Fitting a nanobody to a bacterial ASCH domain

This site on a bacterial ASCH domain-containing protein mixes greasy side chains, charges and exposed backbone, mostly on loops. A binder has to cover the nonpolar patches while giving the polar groups it buries new partners. No experiment lies behind what follows: the structures are computed, and so is every change in binding.

The target sequence is MSFSITTEQIKSGTKDVTRRSGWIFLKPGDLIRPVLKAMGLRPGEKIQALRAPIRIVAVRREPLRAMLDDLDYGYDEVRREGYEGHAQYGHPDAWVRMFCASHKGATPDSLITRIEFEYTDIED

The starting nanobody is EVQLVESGGGLVQPGGSLRLSCAASGRTSGVIGMGWYRQAPGKGRELVAGIDRSGGNIGYADSVKGRFTISRDNAKNTLYLQMNSLRPEDTAVYYCAFTYGSSSSPAYVLEEYWGQGTLVTVSS

Backbone model:
Amino acid sequence: MSFSITTEQIKSGTKDVTRRSGWIFLKPGDLIRPVLKAMGLRPGEKIQALRAPIRIVAVRREPLRAMLDDLDYGYDEVRREGYEGHAQYGHPDAWVRMFCASHKGATPDSLITRIEFEYTDIED
Amino acid sequence: EVQLVESGGGLVQPGGSLRLSCAASGRTSGVIGMGWYRQAPGKGRELVAGIDRSGGNIGYADSVKGRFTISRDNAKNTLYLQMNSLRPEDTAVYYCAFTYGSSSSPAYVLEEYWGQGTLVTVSS
């Protein structure tokens, strides 16, 4: 699973939720390698792991605008996405606009996959 | 590199049928699951149907149950959506997505690829 935008939050462990347009087949207990880049690898290019595996805790689909409709939820989710105190995207409104700008076809009414995960110390 | 190409969209009358295809190229192994999504004008992208690599777990959005059938041909690495009893509210751009996994024991490196979309218009 690629974390090219939130690379530092994964490395520091300040992020424990990620929102994706698909990924509907993840299950609680799945062990996933967080990587810088998993797609578009050239021949001979290696996967760059960001840290030890993450474990999936919960997966649900919800409207993206859930973060706007309940601002207590929205601010907590911005923190869990790793954007607490972020100058530009530390607000639910700004975060949701950023998500929609970076995900083809996304609007606040989009059902997204909300993935909750935990960090592990499992080494390869 | 994986490329997904949707086809089979077009203009159809209410009550008509269409069959969408999504051909994946560049990689034939490691598929975890596949899905069809759609985005209507002015609306968010929504899940229509999903199928895992075994074919044992199939899910449909409530709005399409009994009318749409998802299927796959592993030999052709192709995903299908049979759409029957089409309604004006089924008008959308339809996208396919494939989720791939590579083992990185004890974890998986996961990635998801998306097609460019095919337009379906249901109008008299």
């Amino acid at each position: 699973m690629s974390f090219s935008i939130t690379t530092e939050q994964i490395k520091s462990g300040t992020k424990d939720v990620t929102r994706r347009s698909g990924w509907i087949f993840l299950k609680p207990g799945d062990l996933i390698r967080p990587v810088l880049k998993a797609m578009g690898l050239r021949p001979g290019e290696k996967i760059q792991a960001l840290r030890a595996p993450i474990r999936i805790v919960a997966v649900r689909r919800e409207p993206l605008r859930a973060m706007l409709d309940d601002l207590d939820y929205g601010y907590d989710e911005v923190r869990r996405e790793g954007y607490e105190g972020h100058a530009q995207y530390g607000h639910p409104d700004a975060w949701v606009r950023m998500f929609c700008a970076s995900h083809k076809g996304a609007t606040p009414d989009s059902l997204i996959t909300r993935i909750e995960f935990e960090y592990t110390d499992i080494e390869d | 590199e994986v490329q997904l190409v949707e086809s089979g969209g077009g203009l159809v009358q209410p009550g008509g049928s269409l069959r969408l295809s999504c051909a994946a190229s560049g990689r034939t192994s490691g598929v975890i699951g596949m899905g069809w999504y759609r985005q209507a004008p002015g609306k968010g992208r929504e899940l229509v149907a999903g199928i895992d690599r075994s074919g044992g777990n199939i899910g449909y959005a409530d709005s399409v149950k009994g009318r749409f059938t998802i299927s796959r041909d592993n030999a052709k690495n192709t995903l299908y959506l049979q759409m029957n009893s089409l309604r004006p509210e089924d008008t959308a751009v339809y996208y396919c997505a494939f989720t791939y996994g590579s083992s990185s024991s004890p974890a998986y490196v996961l990635e998801e690829y998306w097609g460019q979309g095919t337009l379906v218009t249901v109008s008299s």

Residues are numbered sequentially along each chain, not by an antibody scheme. Each round mutates the incumbent, the best design so far.

In round 1, what comes of changing tyrosine 108 to arginine? This CDR3 residue pairs its backbone with that of the target's Leu31 and Arg33. Predicted binding is improved, and the variant becomes the incumbent. Arg108 keeps the pairing and adds a salt bridge to the target's Asp30, which probably explains the gain.

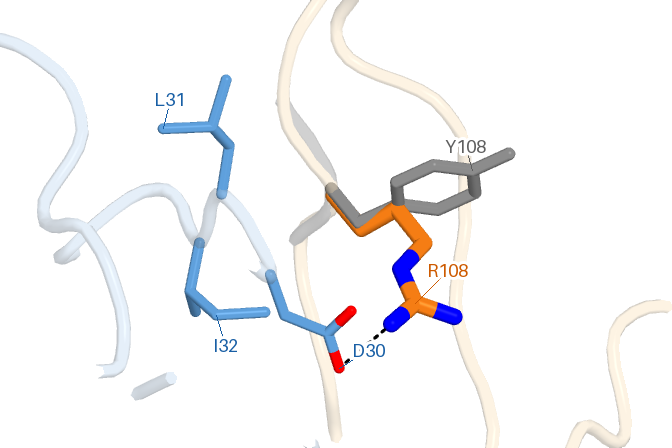
Tyrosine 108 to arginine is shown with the old side chain gray, the new one orange, and the target's Asp30, Leu31 and Ile32 blue. The close-ups each come from a single predicted structure, whose polar contacts are dashed; the text counts only contacts that most of the models share.

Round 2 changes isoleucine 51 to tyrosine in CDR2. What happens when a residue that only grazes the target's Phe25 becomes aromatic? The modelled interface deteriorates sharply, and the mutation is dropped. No reliable pose emerges, so contacts cannot explain the loss. The ring may disturb the nanobody's own packing.

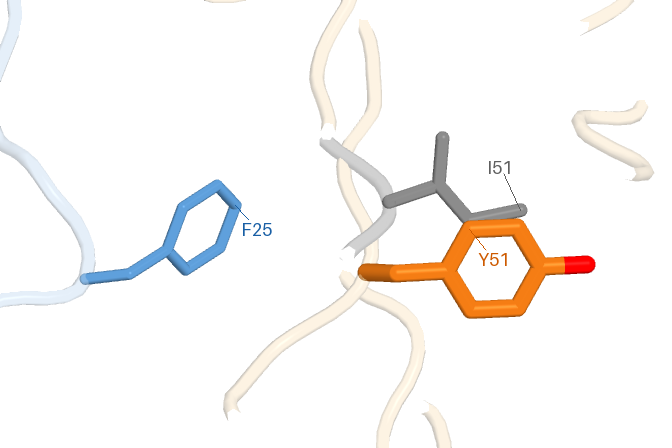
Isoleucine 51 to tyrosine is shown beside the target's Phe25.

The binder's Leu110, in CDR3, rests against the target's Trp23 and Ile32. How does leucine 110 to glutamine fare in round 3? Predicted binding is greatly reduced, and leucine stays. The complex has no dependable arrangement. A polar amide may be a poor substitute between nonpolar neighbors, at least in this version of the loop.

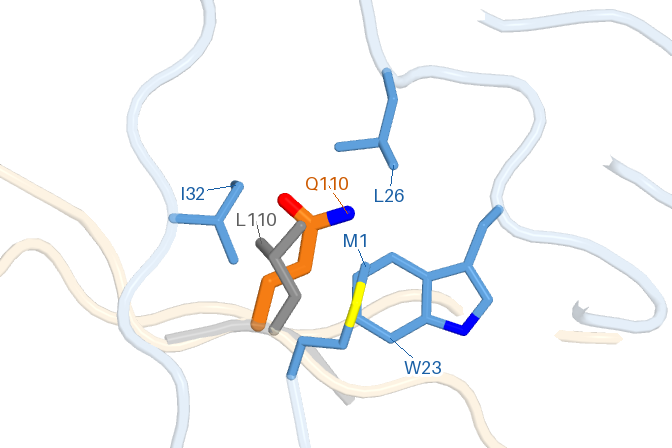
Leucine 110 to glutamine is shown with the target's Met1, Trp23, Leu26 and Ile32.

What about leucine 110 to tyrosine, in round 4, against the same Trp23 and Ile32 of the target? This variant is also predicted to bind far worse and is discarded. Its placement is again uncertain, but a large, rigid ring plausibly crowds the space.

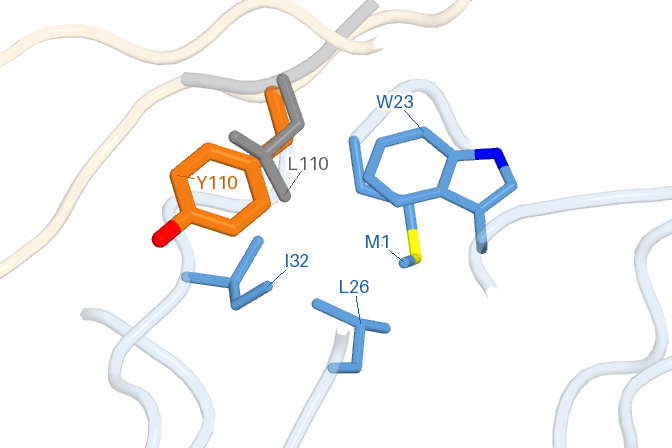
Leucine 110 to tyrosine is shown with the target's Met1, Trp23, Leu26 and Ile32.

Round 5 pairs asparagine 57 to threonine in CDR2 with serine 105 to glycine in CDR3. Asn57 has no lasting contact, and Ser105 only brushes the target's Arg33 and Asp124. What do the two mutations do? The modelled interface improves, and both are carried forward. Neither position gains a contact, although the binder's Ile58 now meets the target's Phe25 and its Gln39 packs on the target's Gly105. The loops may have settled differently, but the credit cannot be divided.

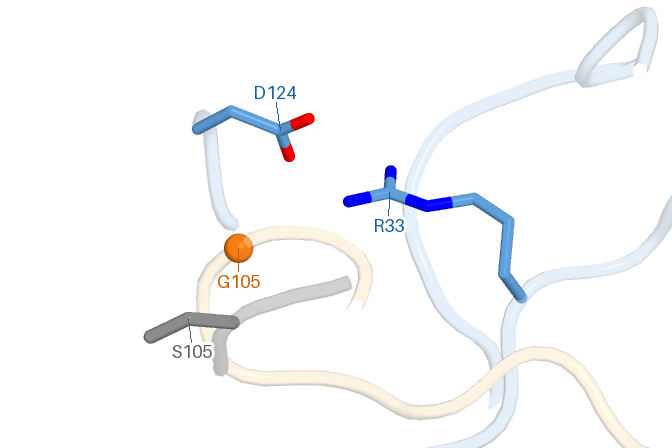
Serine 105 to glycine is shown near the target's Arg33 and Asp124.

The binder's Gly33, in CDR1, hardly reaches the target's Phe25. What does glycine 33 to isoleucine do in round 6? Predicted binding is reduced, so glycine remains. Ile33 does pack on Phe25, and the contacts leave the loss unexplained. Perhaps the position needs glycine's small size or backbone freedom.

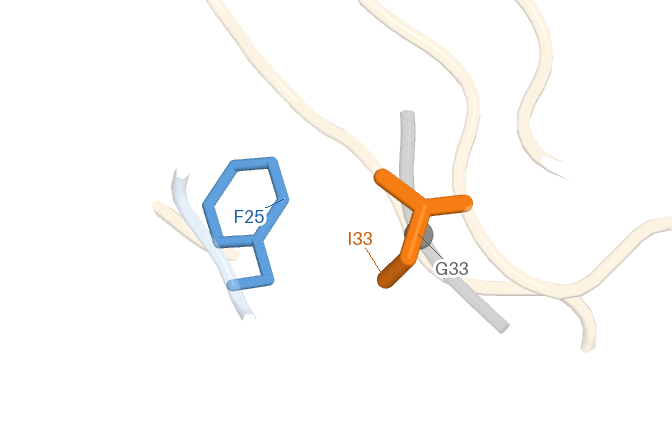
Glycine 33 to isoleucine is shown beside the target's Phe25.

Round 7 combines isoleucine 32 to arginine in CDR1 with glycine 50 to glutamine in CDR2. The old residues lightly touch the target's Phe25 and Ile24, respectively. How do long polar side chains fare here? The variant is predicted to bind worse and is set aside. It adopts a different pose, with Gln50 hydrogen bonding to the target's backbone at Ser21, Trp23 and Ile24. Arg32 bonds to the backbone of the target's Phe25 and forms a salt bridge with Asp30, but also nears the like charge of Lys27. The new bonds apparently do not repay the rearrangement.

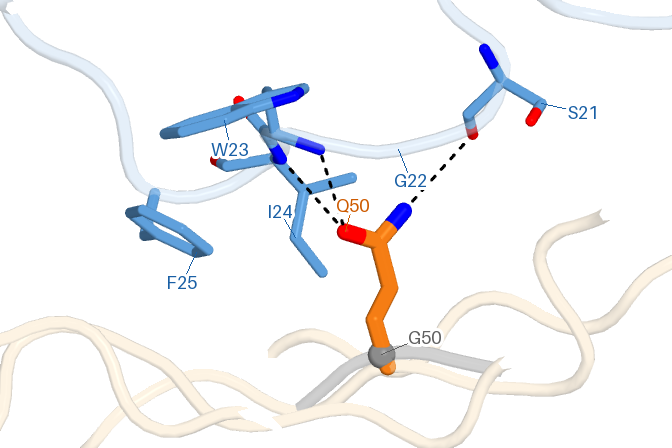
Glycine 50 to glutamine is shown with the target's Ser21 through Phe25.

The binder's Thr99, in CDR3, lies against the target's Phe25. What follows from threonine 99 to tryptophan in round 8? The modelled interface deteriorates, and threonine is kept. Trp99 touches both Trp23 and Phe25 of the target, but framework residues Tyr37 and Gln39 lose the target's Gly22 and Gly105. The bulky ring may prop the framework away.

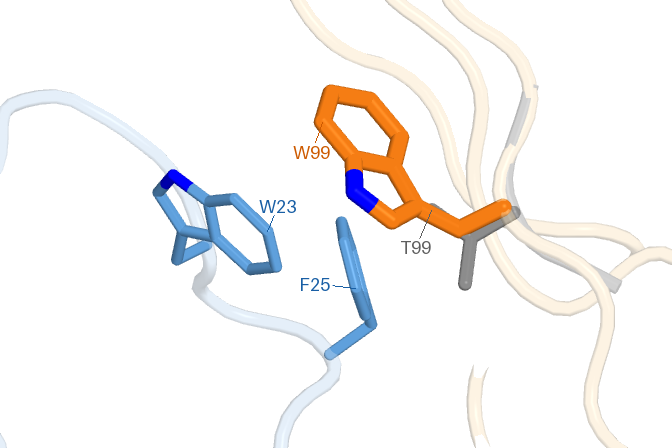
Threonine 99 to tryptophan is shown with the target's Trp23 and Phe25.

Round 9 makes two CDR3 mutations, proline 106 to serine and leucine 110 to isoleucine. Pro106 packs on the target's Ile122, while Leu110 contacts its Trp23 and Ile32 and pairs backbones with Met1. What is the result? Predicted binding is improved, giving a new incumbent. Ser106 hydrogen bonds to the target's Asp124 through both side chain and backbone, and Ile110 preserves leucine's contacts. Serine supplies donors that proline lacks, a plausible benefit, though neither mutation is tested alone.

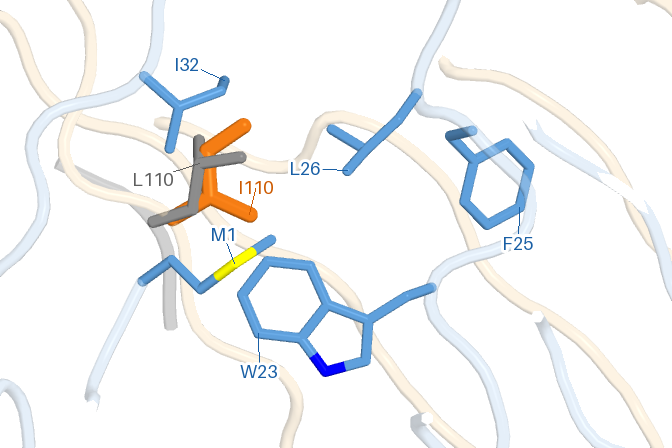
Leucine 110 to isoleucine is shown with the target's Met1, Trp23, Phe25, Leu26 and Ile32.

In round 10, what happens with serine 106 to isoleucine and isoleucine 110 to phenylalanine, at the contacts with the target's Asp124 and with its Trp23 and Ile32? The pair is predicted to bind much worse and is rejected. Ile106 gains nonpolar packing but loses the side-chain hydrogen bond. Phe110 additionally reaches the target's Leu26, while framework contacts to the target's Gly22 and Ser110 disappear. Crowding would fit the earlier tyrosine result, but either mutation could be responsible.

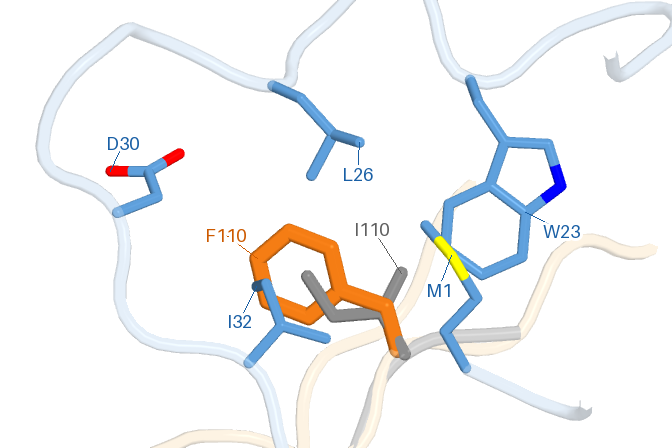
Isoleucine 110 to phenylalanine is shown with the target's Met1, Trp23, Leu26, Asp30 and Ile32.

Round 11 restores two starting residues, with arginine 108 to tyrosine and isoleucine 110 to leucine. Arg108 pairs with the target's Asp30, and Ile110 sits on its Trp23 and Ile32. How does the reversal compare? The modelled interface deteriorates, so the incumbent stands. Leu110 makes the same contacts, but the salt bridge is gone and packing on the target's Phe25 thins. Losing the charge pair is a likely contributor, consistent with round 1.

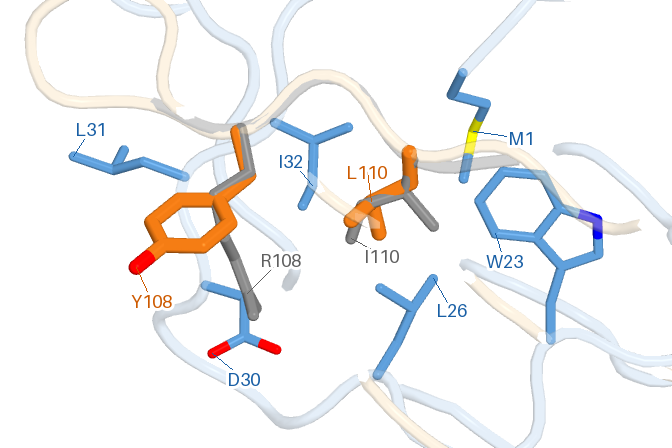
Arginine 108 to tyrosine and isoleucine 110 to leucine are shown with the target's Trp23, Asp30, Leu31 and Ile32.

In CDR3, Glu111 hydrogen bonds to the target's Ser2 and lies against its Ala38 and Met39, which the binder's Tyr113 also touches. What does round 12 bring, with glutamate 111 to tyrosine and tyrosine 113 to proline? Predicted binding falls steeply, and neither is kept. With no trustworthy pose, the cause is uncertain. Tyrosine removes a carboxylate, and proline may distort the loop's base.

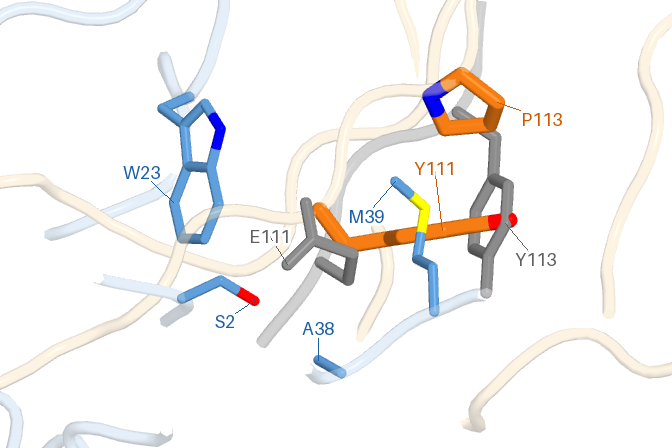
Glutamate 111 to tyrosine and tyrosine 113 to proline are shown with the target's Ser2, Trp23, Ala38 and Met39.

Round 13 tries glutamate 111 to asparagine alone. How does a shorter, neutral side chain do beside the target's Ser2, Ala38 and Met39? The modelled interface deteriorates badly, and glutamate stays. Asn111 holds no stable contact, the pose shifts, and the framework loses hydrogen bonds to the target's Lys104 and Gly105. Glutamate's reach, its charge or both seem to anchor the arrangement.

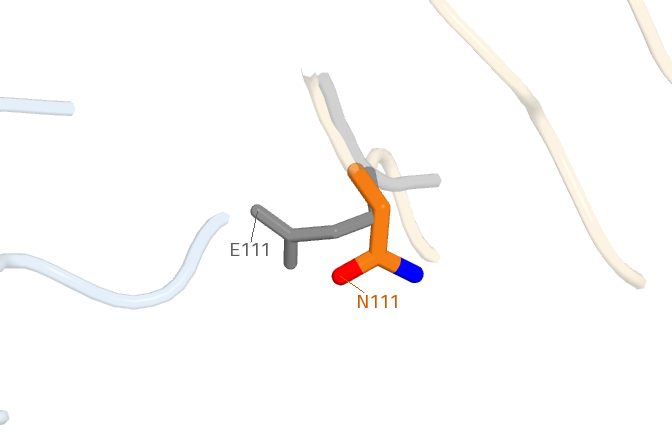
Glutamate 111 to asparagine is shown in close-up.

What if glutamate 111 to asparagine comes with aspartate 52 to arginine, as in round 14? The binder's Asp52, in CDR2, packs on the target's Phe25. Predicted binding is again far below the incumbent's, and the pair is dropped. Arg52 still touches Phe25, but Asn111 is disengaged and the pose shifts with the same framework losses. Asparagine could account for this by itself, so little is learned about arginine.

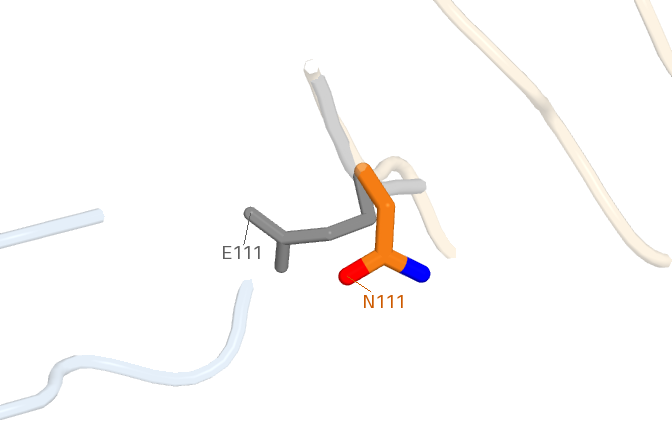
The mutation of glutamate 111 to asparagine is shown on its own.

Round 15 couples isoleucine 58 to threonine in CDR2 with isoleucine 110 to glutamine. Ile58 touches the target's Phe25, and Ile110 its Trp23 and Ile32. Where does this leave the design? Predicted binding is essentially unchanged, and the incumbent is retained. Thr58 still meets Phe25. Gln110 keeps Trp23 and the backbone pairing with the target's Met1 but loses Ile32, which the binder's Arg108 now contacts. The contrast with round 3 suggests that tolerance for glutamine depends on the surrounding sequence.

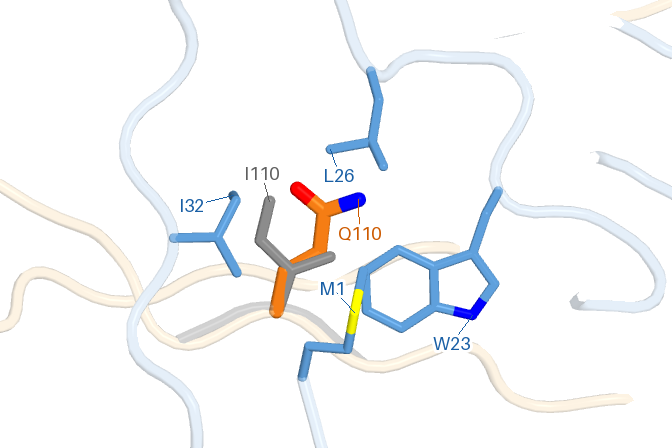
Isoleucine 110 to glutamine is shown with the target's Met1, Trp23, Leu26 and Ile32.

In round 16, what comes of glycine 33 to arginine with tyrosine 113 to arginine? Gly33 skims the target's Phe25, and Tyr113 rests on its Met39. The variant is predicted to bind far worse and is not adopted. The arginines pack on those same residues without forming salt bridges, while the framework loses contacts with the target's Arg61 and Ser110. Charge beside nonpolar groups may be costly, as may any bulk at position 33.

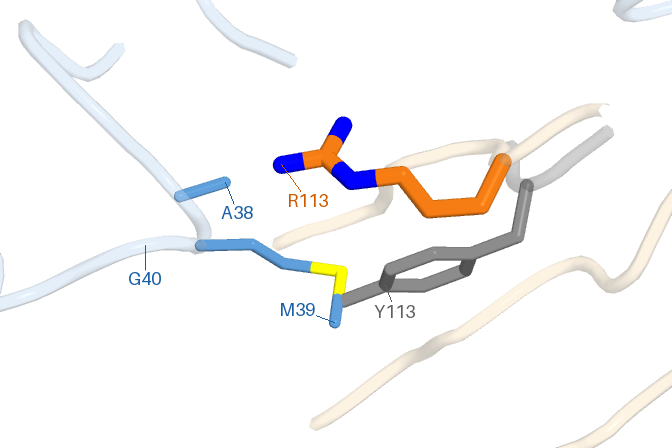
Tyrosine 113 to arginine is shown with the target's Ala38, Met39 and Gly40.

The best design is the incumbent from round 9, carrying Thr57, Gly105, Ser106, Arg108 and Ile110. Its interface is confidently modelled, and it is predicted to bind far better than the start.

Its sequence is EVQLVESGGGLVQPGGSLRLSCAASGRTSGVIGMGWYRQAPGKGRELVAGIDRSGGTIGYADSVKGRFTISRDNAKNTLYLQMNSLRPEDTAVYYCAFTYGSSSGSARVIEEYWGQGTLVTVSS

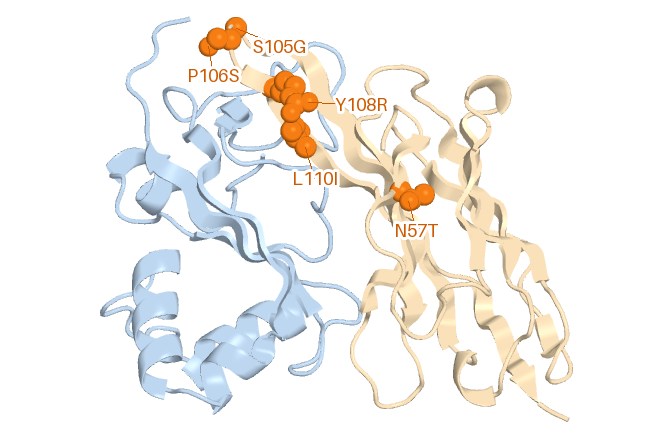
The final complex shows the target in pale blue and the binder in pale orange, with the changed side chains as orange spheres.

The predictions favor a CDR3 that pairs its backbone with the target's Leu31, Arg33 and Met1. On the binder, they favor arginine at 108 for the target's Asp30, and glutamate at 111 for its Ser2, Ala38 and Met39. Position 110 suits a medium aliphatic side chain against the target's Trp23 and Ile32, with glutamine tolerated in one setting. The best design pairs isoleucine there with serine at 106, a donor for the target's Asp124.

The binder's Ile32, Asp52, Ile58 and Thr99 surround the target's Phe25, while framework residues Tyr37, Gln39 and Arg45 hold its Gly22, Gly105 and Lys104. The predictions argue against aromatic rings at binder position 110, added bulk at 33, 51 or 99, and replacing Glu111. New contacts are no guarantee of better predicted binding, especially when they come with a changed pose or a looser framework.